Student: The target is glycerophosphodiester phosphodiesterase: MYYIAHRGWVRNHPENTLEAFAAAWAAGMDGFETDIRCDRDGVAILFHDRCAANGLPVNTLSRAQLSEIQGYHVPTLSEALATFPTAYWNLELKSADCLDATRSVLEAQAQPFKGLISSFHHQLILIIARDTTLPCALLMANSPARTINLYTMLASVPRPVGVGLVFDFEVASGEQIAELTRQQVPCWIYGLQHADEYATALTWPLAGLIADHPEQLPGLKPRVA

The starting minibinder is: MKKFDFENPELDEEAREFIKEIKDYDSDRRLEALSVLVDRAEEADEEERKKVIKLIKAVVKFMREYLGPDDEHEDAFEFIDKVIEELEK

The predicted pose of the binder on its target:
């Protein structure tokens, strides 16, 4: 089971930054989840919101202008992958215009991509599943009953690893996850807020979990700087 | 801020119920709910597809009007508009 830090170790660092990832890595996490957008120049960058702190859309700003507005260094995807080359990366596509830029960065890597591409915009994942062999998953924030028909459709696409599912804990079911895992569907969890939710999720046959509170995970082994 | 007319007589019951359900979701949850409708339309036969496309259009109109120009998912709506155009050909 992979232990993934949601946007890094965000207790003491801005989210989606190299320092937040470095803190999570030092704490012993297996990798990170991050949000991908494109800047004005079509560069894949790590940023959650559509707009900068001053209200301007991110895709109208260069990465350097966005960093200046935010008051911290906004990484490129290429830079982040190069800084943590052995980490597992969950890459959330926030917008359709980043699909090609993200694929180009991943195809340029010297090593095969270690990670997962995910989105709430399921049509982007369908394109990836159809056109590539990149690991990918559907992000699910609503009842799984509404999305099971979609999964049945995706199961007909031949792949080395099936398209995964990333459930909000609030709508997740241990019984359904166990059944999906028996069918060799990779299942992930996000949205764990309390210690008892972590304890519950750790009993499930998950491929991994994306932790908002990674300090609550058992058995982390800090890395020596 | 625009107000959405839940009593619009052109709004069918399925659309009204769906919109009432998602209006209090966070933006990512709303986007995923909309994505599931688009997936349903892509898989549907012609008769069901027409019904689901009408539902998608009502939901997108709600999200644009209720959320206004600052909606975090406007690029998704533009993408979905293009998908709907292709499905209607």
């Amino acid at each position: 089971m992979y232990y993934i830090a949601h946007r890094g170790w965000v207790r003491n660092h801005p989210e989606n930054t190299l320092e937040a990832f470095a803190a999570a890595w030092a704490a012993g996490m297996d990798g990170f989840e991050t949000d991908i957008r494109c800047d004005r120049d079509g560069v894949a960058i790590l940023f959650h919101d559509r707009c900068a702190a001053n209200g301007l859309p991110v895709n109208t700003l260069s990465r350097a202008q966005l960093s200046e507005i935010q008051g911290y260094h906004v990484p490129t995807l290429s830079e982040a992958l190069a800084t943590f080359p052995t980490a597992y990366w969950n890459l959330e596509l926030k917008s359709a215009d980043c699909l090609d830029a993200t694929r180009s960065v991943l195809e340029a890597q010297a090593q095969p991509f270690k990670g997962l591409i995910s989105s709430f915009h399921h049509q982007l994942i369908l394109i990836i599943a159809r056109d590539t062999t990149l690991p990918c998953a559907l992000l699910m924030a609503n009842s799984p009953a509404r999305t099971i028909n979609l999964y049945t459709m995706l199961a007909s696409v031949p792949r080395p690893v099936g398209v995964g599912l990333v459930f909000d804990f609030e709508v997740a079911s241990g019984e359904q996850i166990a059944e999906l895992t028996r069918q060799q569907v990779p299942c992930w969890i996000y949205g764990l807020q309390h210690a008892d939710e972590y304890a519950t999720a750790l009993t499930w046959p998950l491929a991994g979990l994306i932790a908002d509170h990674p300090e609550q995970l058992p058995g982390l082994k800090p890395r020596v700087a | 801020m625009k107000k959405f007319d839940f009593e619009n007589p052109e709004l069918d019951e399925e659309a009204r119920e769906f919109i009432k359900e998602i209006k209090d979701y966070d933006s990512d949850r709303r986007l995923e709910a909309l994505s599931v409708l688009v997936d349903r339309a892509e898989e549907a036969d012609e008769e069901e597809r027409k019904k689901v496309i009408k539902l998608i259009k009502a939901v997108v109109k709600f999200m644009r009007e209720y959320l206004g120009p600052d909606d975090e998912h406007e690029d998704a709506f533009e993408f979905i508009d293009k998908v709907i155009e292709e499905l209607e050909k």

Tutor: Every structure and change in binding here is computed, not measured.

Student: Binder Ser35 hydrogen-bonds to target Gln123 and the backbone of Phe120 and His122, while Phe79 packs against target Ala96, His121, Gln123, Leu124 and Ile127. Would Ser35→Glu/Phe79→Tyr hurt binding?

Tutor: Yes, it's predicted to hurt badly. Glu35 loses the backbone bonds, and Tyr79 loses Ala96 and Leu124. Glutamate may be too long for serine's niche, though either edit could be responsible.

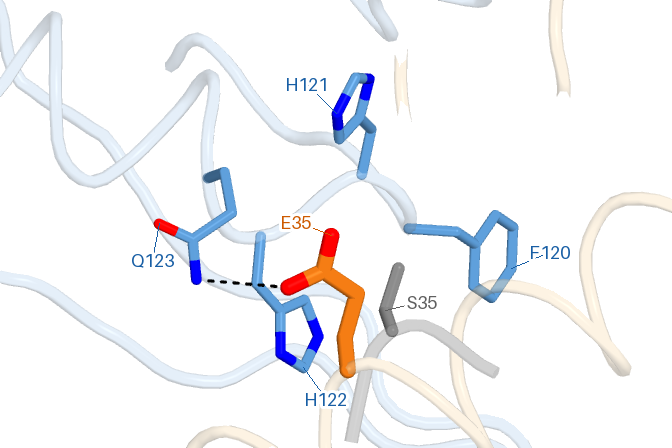
Ser35→Glu beside target Phe120, His121, His122 and Gln123, with the old side chain gray, the new orange and the target blue. Throughout, dashed lines are the polar contacts of just the one model drawn; only those that persist from model to model count as bonds in the text.

Student: Binder Asp39 hydrogen-bonds to target His122 and Gln123 and touches Leu150; Asp70 grazes target Arg50. How does Asp39→Leu/Asp70→Glu affect affinity?

Tutor: Predicted affinity increases, making this the incumbent. Leu39 packs against target Gln123, Leu126, Leu150 and Met153, a largely greasy patch that plausibly prefers leucine to a charge. Glu70 brushes target Arg50 and Cys51, and binder Glu72 gains a salt bridge to Arg50, so the credit can't be assigned.

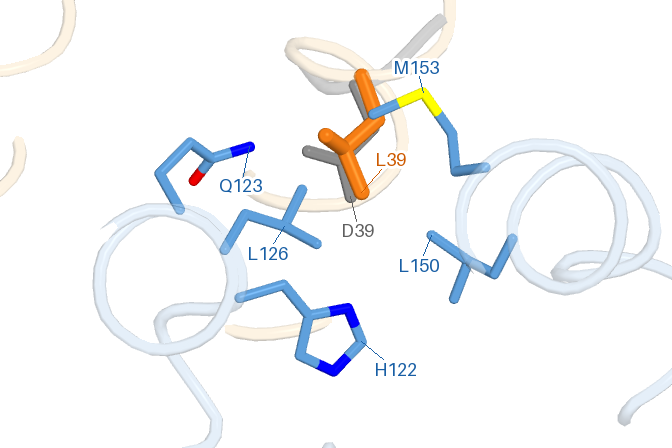
Asp39→Leu among target His122, Gln123, Leu126, Leu150 and Met153.

Student: Binder Leu31 rests on target Phe120 and His121, and Phe79 now on His121, Gln123 and Ile127. What is the net effect of Leu31→Phe/Phe79→Tyr?

Tutor: A large predicted loss. Phe31 keeps only His121, Tyr79 shifts to target Ala96 and Leu124, and binder Glu72 and Asp75 lose contacts. Both tyrosine variants fare poorly, suggesting the hydroxyl is unwelcome, but neither isolates it.

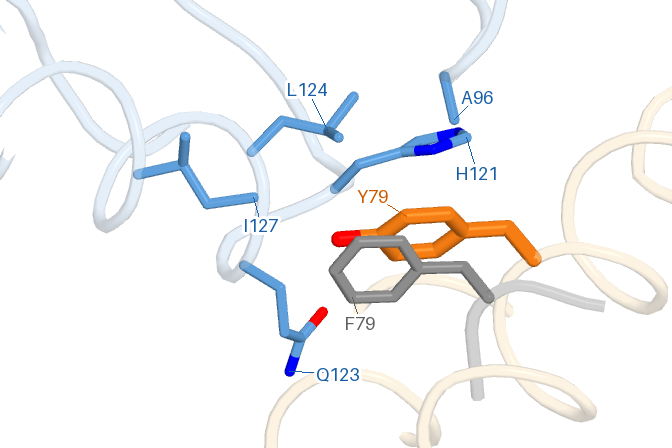
Phe79→Tyr near target Ala96, His121, Gln123, Leu124 and Ile127.

Student: Binder Gly68 has no lasting target contact, and Glu72 has that salt bridge. Which way does binding move with Gly68→Pro/Glu72→Arg?

Tutor: Upward, by prediction, and this variant becomes the incumbent. Arg72 hydrogen-bonds to target Arg50 through its own backbone, while binder His73 gains a hydrogen bond and Asp75 a salt bridge to that arginine. Pro68 makes no steady contact but may stiffen the loop; the edits' shares are unknown.

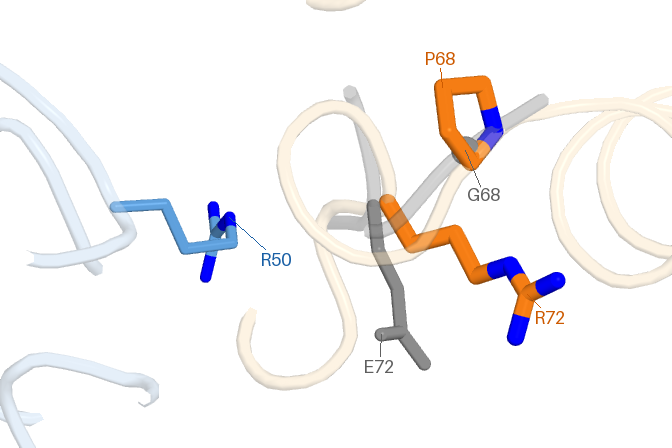
Gly68→Pro/Glu72→Arg with target Arg50.

Student: Binder Glu32 packs on target Phe120, His122, Met140 and Asn142, hydrogen-bonding to Asn142 and the backbone of Ala141 and Asn142. Asp75 also holds target Ser95 and Ala96. Does Glu32→Ile/Asp75→Trp impair binding?

Tutor: Yes, predicted binding is severely impaired, and no reliable docking emerges. Removing two carboxylates that anchor polar networks is a likely cause.

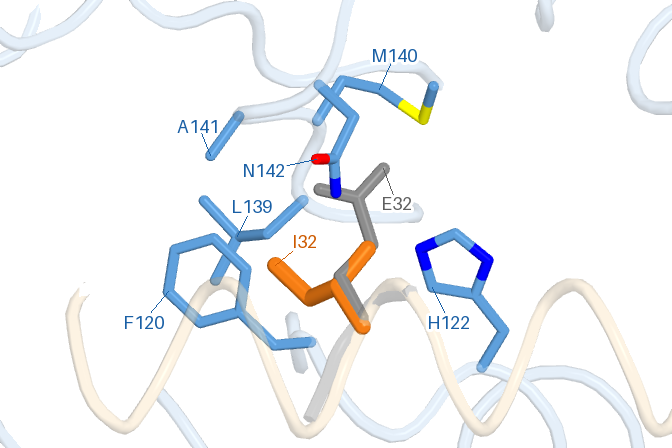
Glu32→Ile laid onto the earlier pose, near target Phe120, His122 and Leu139 through Asn142.

Student: Would Glu32→Asp/Glu70→Asp hurt? Binder Glu32 holds that same network, and Glu70 touches target Cys51.

Tutor: Yes, it's expected to hurt greatly. Asp32 keeps the hydrogen bonds but loses packing on target Phe120, His122 and Met140. Asp70 loses Cys51, and binder Asp28 loses its salt bridge to target Lys94. Reach seems to matter as well as charge.

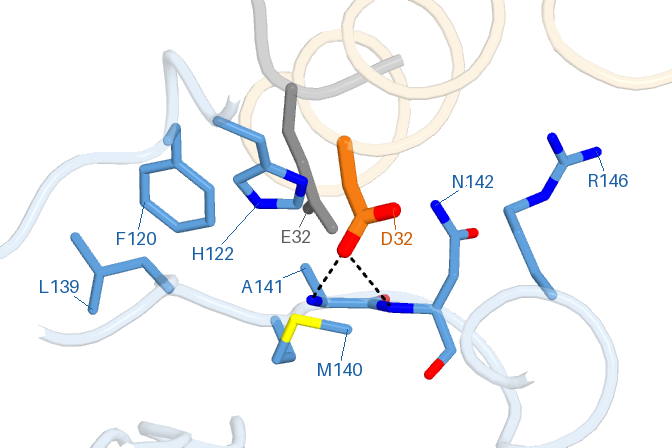
Glu32→Asp near target Phe120, His122, Leu139 through Asn142, and Arg146.

Student: Besides pairing with Lys94, binder Asp28 packs on target Phe120 and lies near the like-charged Glu92. What does Asp28→Ser/Glu70→Tyr do to affinity, with Glu70 starting on Cys51?

Tutor: Computed affinity falls sharply. Ser28 keeps Phe120 but offers Lys94 only a hydrogen bond. Tyr70 lies against target Arg50, which loses its bonds to binder Arg72, His73 and Asp75. Either loss could outweigh any relief of repulsion.

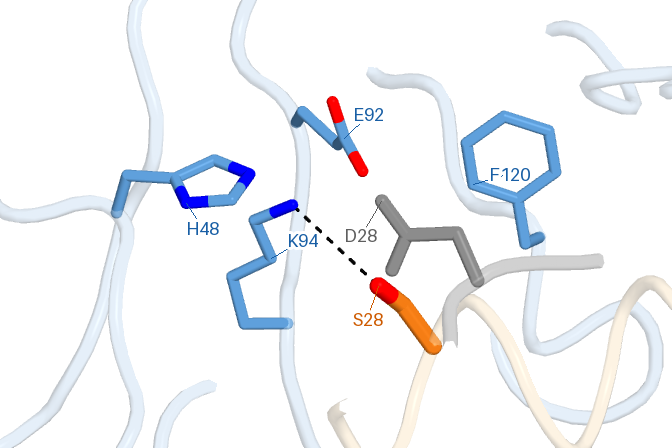
Asp28→Ser with target His48, Glu92, Lys94 and Phe120.

Student: Binder Glu70 touches target Cys51, and His73 hydrogen-bonds to target Arg50. What is the net result of Glu70→Asp/His73→Phe?

Tutor: A heavy loss in modelled binding. Neither new residue keeps steady contact, and binder Arg72 releases Arg50 too. Phenylalanine can't replace histidine's hydrogen bond, which may loosen the loop's grip.

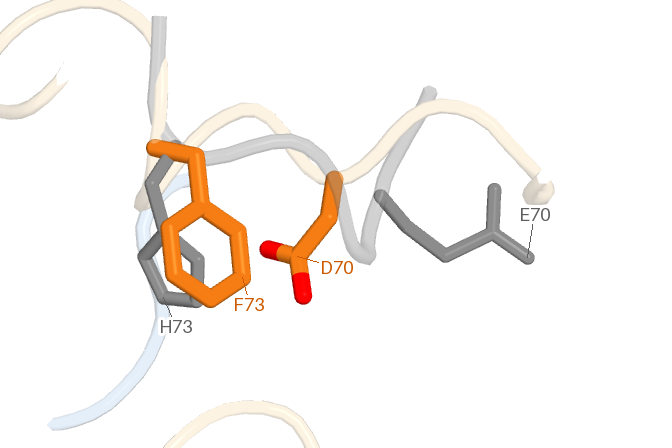
Glu70→Asp/His73→Phe, with the old binder laid onto the new pose and no target residue close enough to draw.

Student: Binder Ser35 bonds to target Gln123 and the His122 backbone; Arg72's backbone bonds to target Arg50. Where does Ser35→His/Arg72→Gln take binding?

Tutor: Steeply downward, in the prediction. Gln72 preserves the backbone bond, whereas His35 packs on target His121, His122 and Gln123 without hydrogen bonding. That points toward position 35, without proving it.

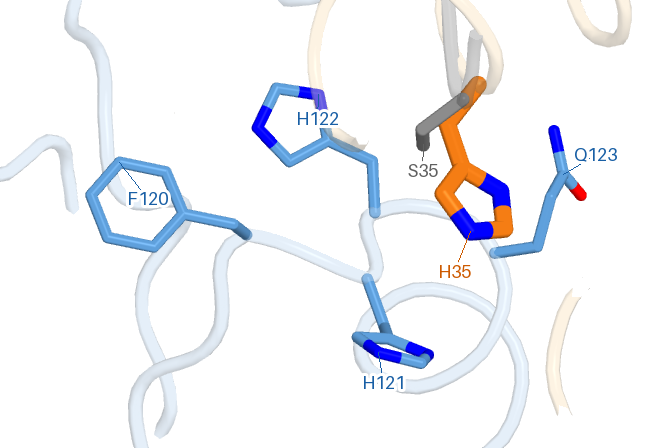
Ser35→His beside target Phe120 through Gln123.

Student: Binder Arg29 packs on target Ala141 and Asn142 and hydrogen-bonds to the latter; Met63 has no lasting target contact. Does Arg29→Asp/Met63→Phe impair binding?

Tutor: Yes, predicted binding suffers greatly. Asp29 keeps only Ala141, perhaps being too short for Asn142. Phe63 stays off the target, yet binder Arg72, His73 and Asp75 all release target Arg50, which the edited residues' contacts don't explain.

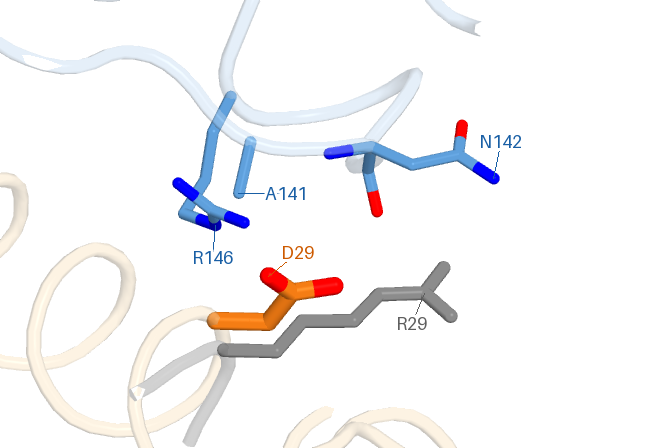
Arg29→Asp near target Ala141, Asn142 and Arg146.

Student: Would Glu32→Trp/Arg72→Asp hurt, given binder Glu32's bonds to target Ala141 and Asn142, and Arg72's to target Arg50?

Tutor: Yes, it's predicted to hurt severely, and the binder's placement becomes uncertain. Tryptophan is bulky and can't accept glutamate's hydrogen bonds, a plausible cause, though Asp72 may contribute.

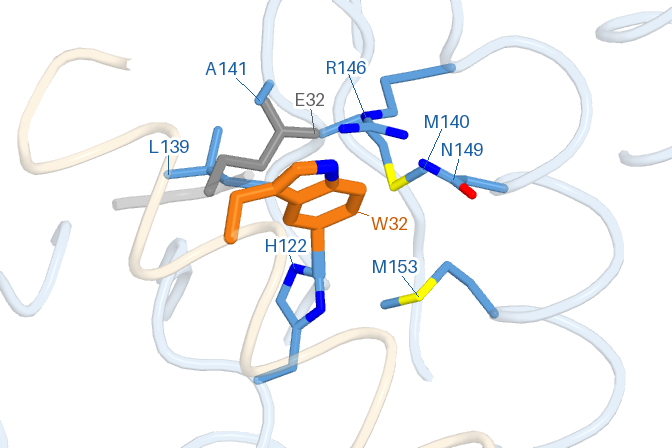
Glu32→Trp near target His122, Leu139, Met140, Ala141, Arg146, Asn149 and Met153.

Student: Binder Asp28 pairs with target Lys94, and Ala33 just brushes target Asn142. How does affinity respond to Asp28→Met/Ala33→Asp?

Tutor: Expected affinity drops steeply, with no trustworthy bound arrangement. Methionine can't form the salt bridge, and Asp33 adds a charge beside Glu32; either might unsettle this binder helix.

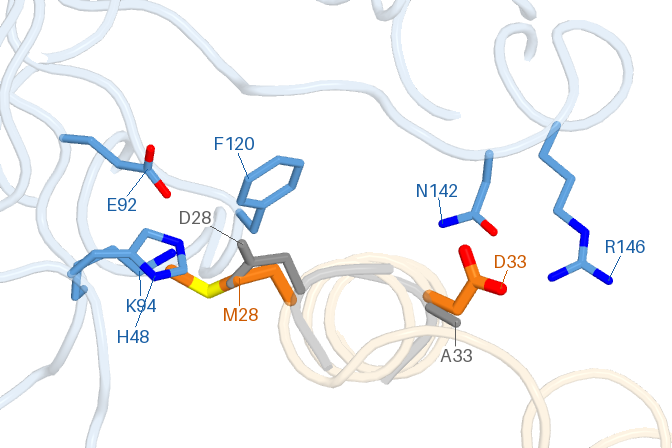
Asp28→Met/Ala33→Asp laid onto the earlier pose, near target His48, Glu92, Lys94, Phe120, Asn142 and Arg146.

Student: In the incumbent, binder Glu21 has no steady partner, and Leu39 packs on target His122 and Gln123. What is the net effect of Glu21→Leu/Leu39→Phe?

Tutor: Essentially none is predicted, so the incumbent stays. Leu21 skims target Arg146, and Phe39 packs on target Met153. Position 39 apparently accommodates more than one hydrophobic shape.

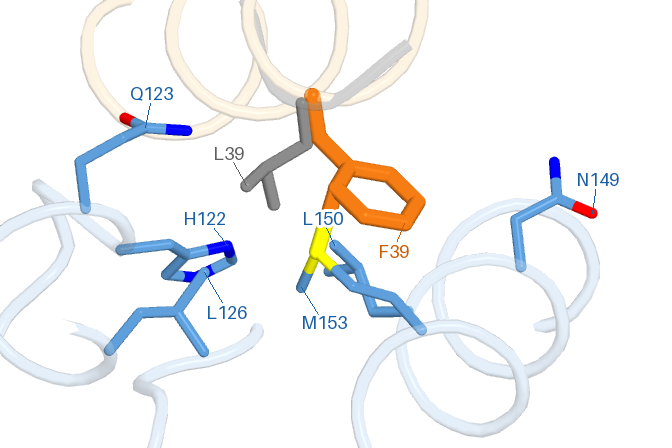
Leu39→Phe among target His122, Gln123, Leu126, Asn149, Leu150 and Met153.

Student: Binder Ser35 bonds to target His122 and Gln123, and Val38 packs on Gln123. Which direction does Ser35→Asn/Val38→His send binding?

Tutor: Far downward, as modelled. His38 still touches Gln123, but Asn35 trades serine's bonds for one to the target's Phe120 backbone. Binder Arg29 and Asp75 each lose a polar contact too. Again, a larger residue at 35 seems to fit poorly.

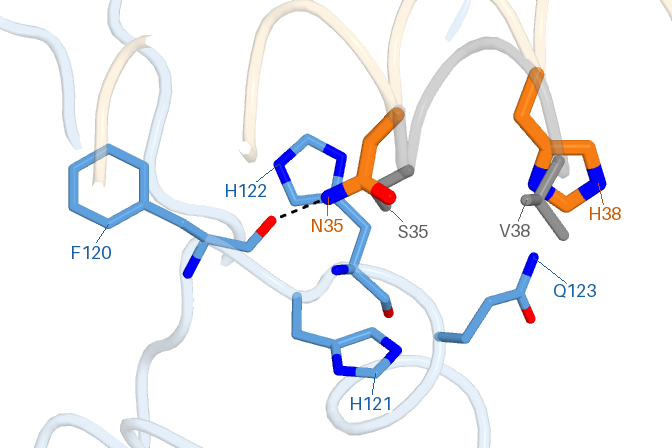
Ser35→Asn/Val38→His beside target Phe120 through Gln123.

Student: Binder Glu32 spans target Phe120, His122 and Met140 through Asn142, while Ala76 grazes target His121. Does Glu32→Asp/Ala76→Ile impair binding?

Tutor: Yes, substantially, by prediction. Asp32 again keeps its hydrogen bonds while losing most packing. Ile76 reaches target Ser95 and His121, but binder Leu31 loses His121, and Asp75 nears the like-charged target Asp97. Shortening and crowding may both contribute.

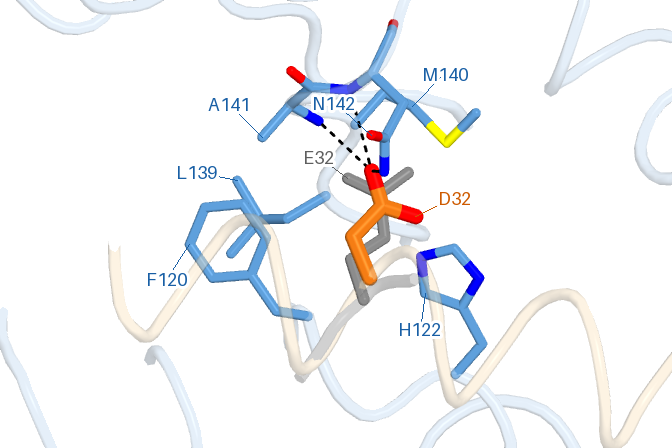
Glu32→Asp near target Phe120, His122 and Leu139 through Asn142.

Student: Which design is best overall?

Tutor: The one carrying Asp39→Leu/Gly68→Pro/Asp70→Glu/Glu72→Arg, predicted to bind far better than the start, with a confidently modelled interface: MKKFDFENPELDEEAREFIKEIKDYDSDRRLEALSVLVLRAEEADEEERKKVIKLIKAVVKFMREYLPPEDRHEDAFEFIDKVIEELEK

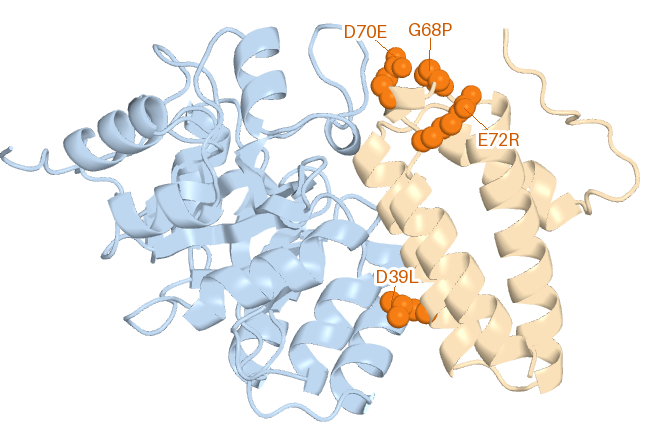
The final complex, with the target pale blue, the binder pale orange and side chains that differ from the start as orange spheres.

Student: What does this target want from a binder?

Tutor: The predictions favor a helix presenting Asp28 to target Lys94, Arg29 to Asn142, a full-length Glu32 to the Ala141 and Asn142 backbone, and a small Ser35 to His122 and Gln123. They favor hydrophobic binder residues at 31, 38, 39 and 79, packed around target Phe120 through Ile127, with leucine or phenylalanine acceptable at 39. Target Arg50 is best held by the binder's position 72 backbone, His73 and an acidic Asp75, with Glu70 against neighboring Cys51.

Since every variant pairs two edits, the cautions are inferences: avoid enlarging Ser35, shortening or replacing Glu32, neutralizing Asp28, adding a hydroxyl to Phe79, or disturbing the loop around target Arg50.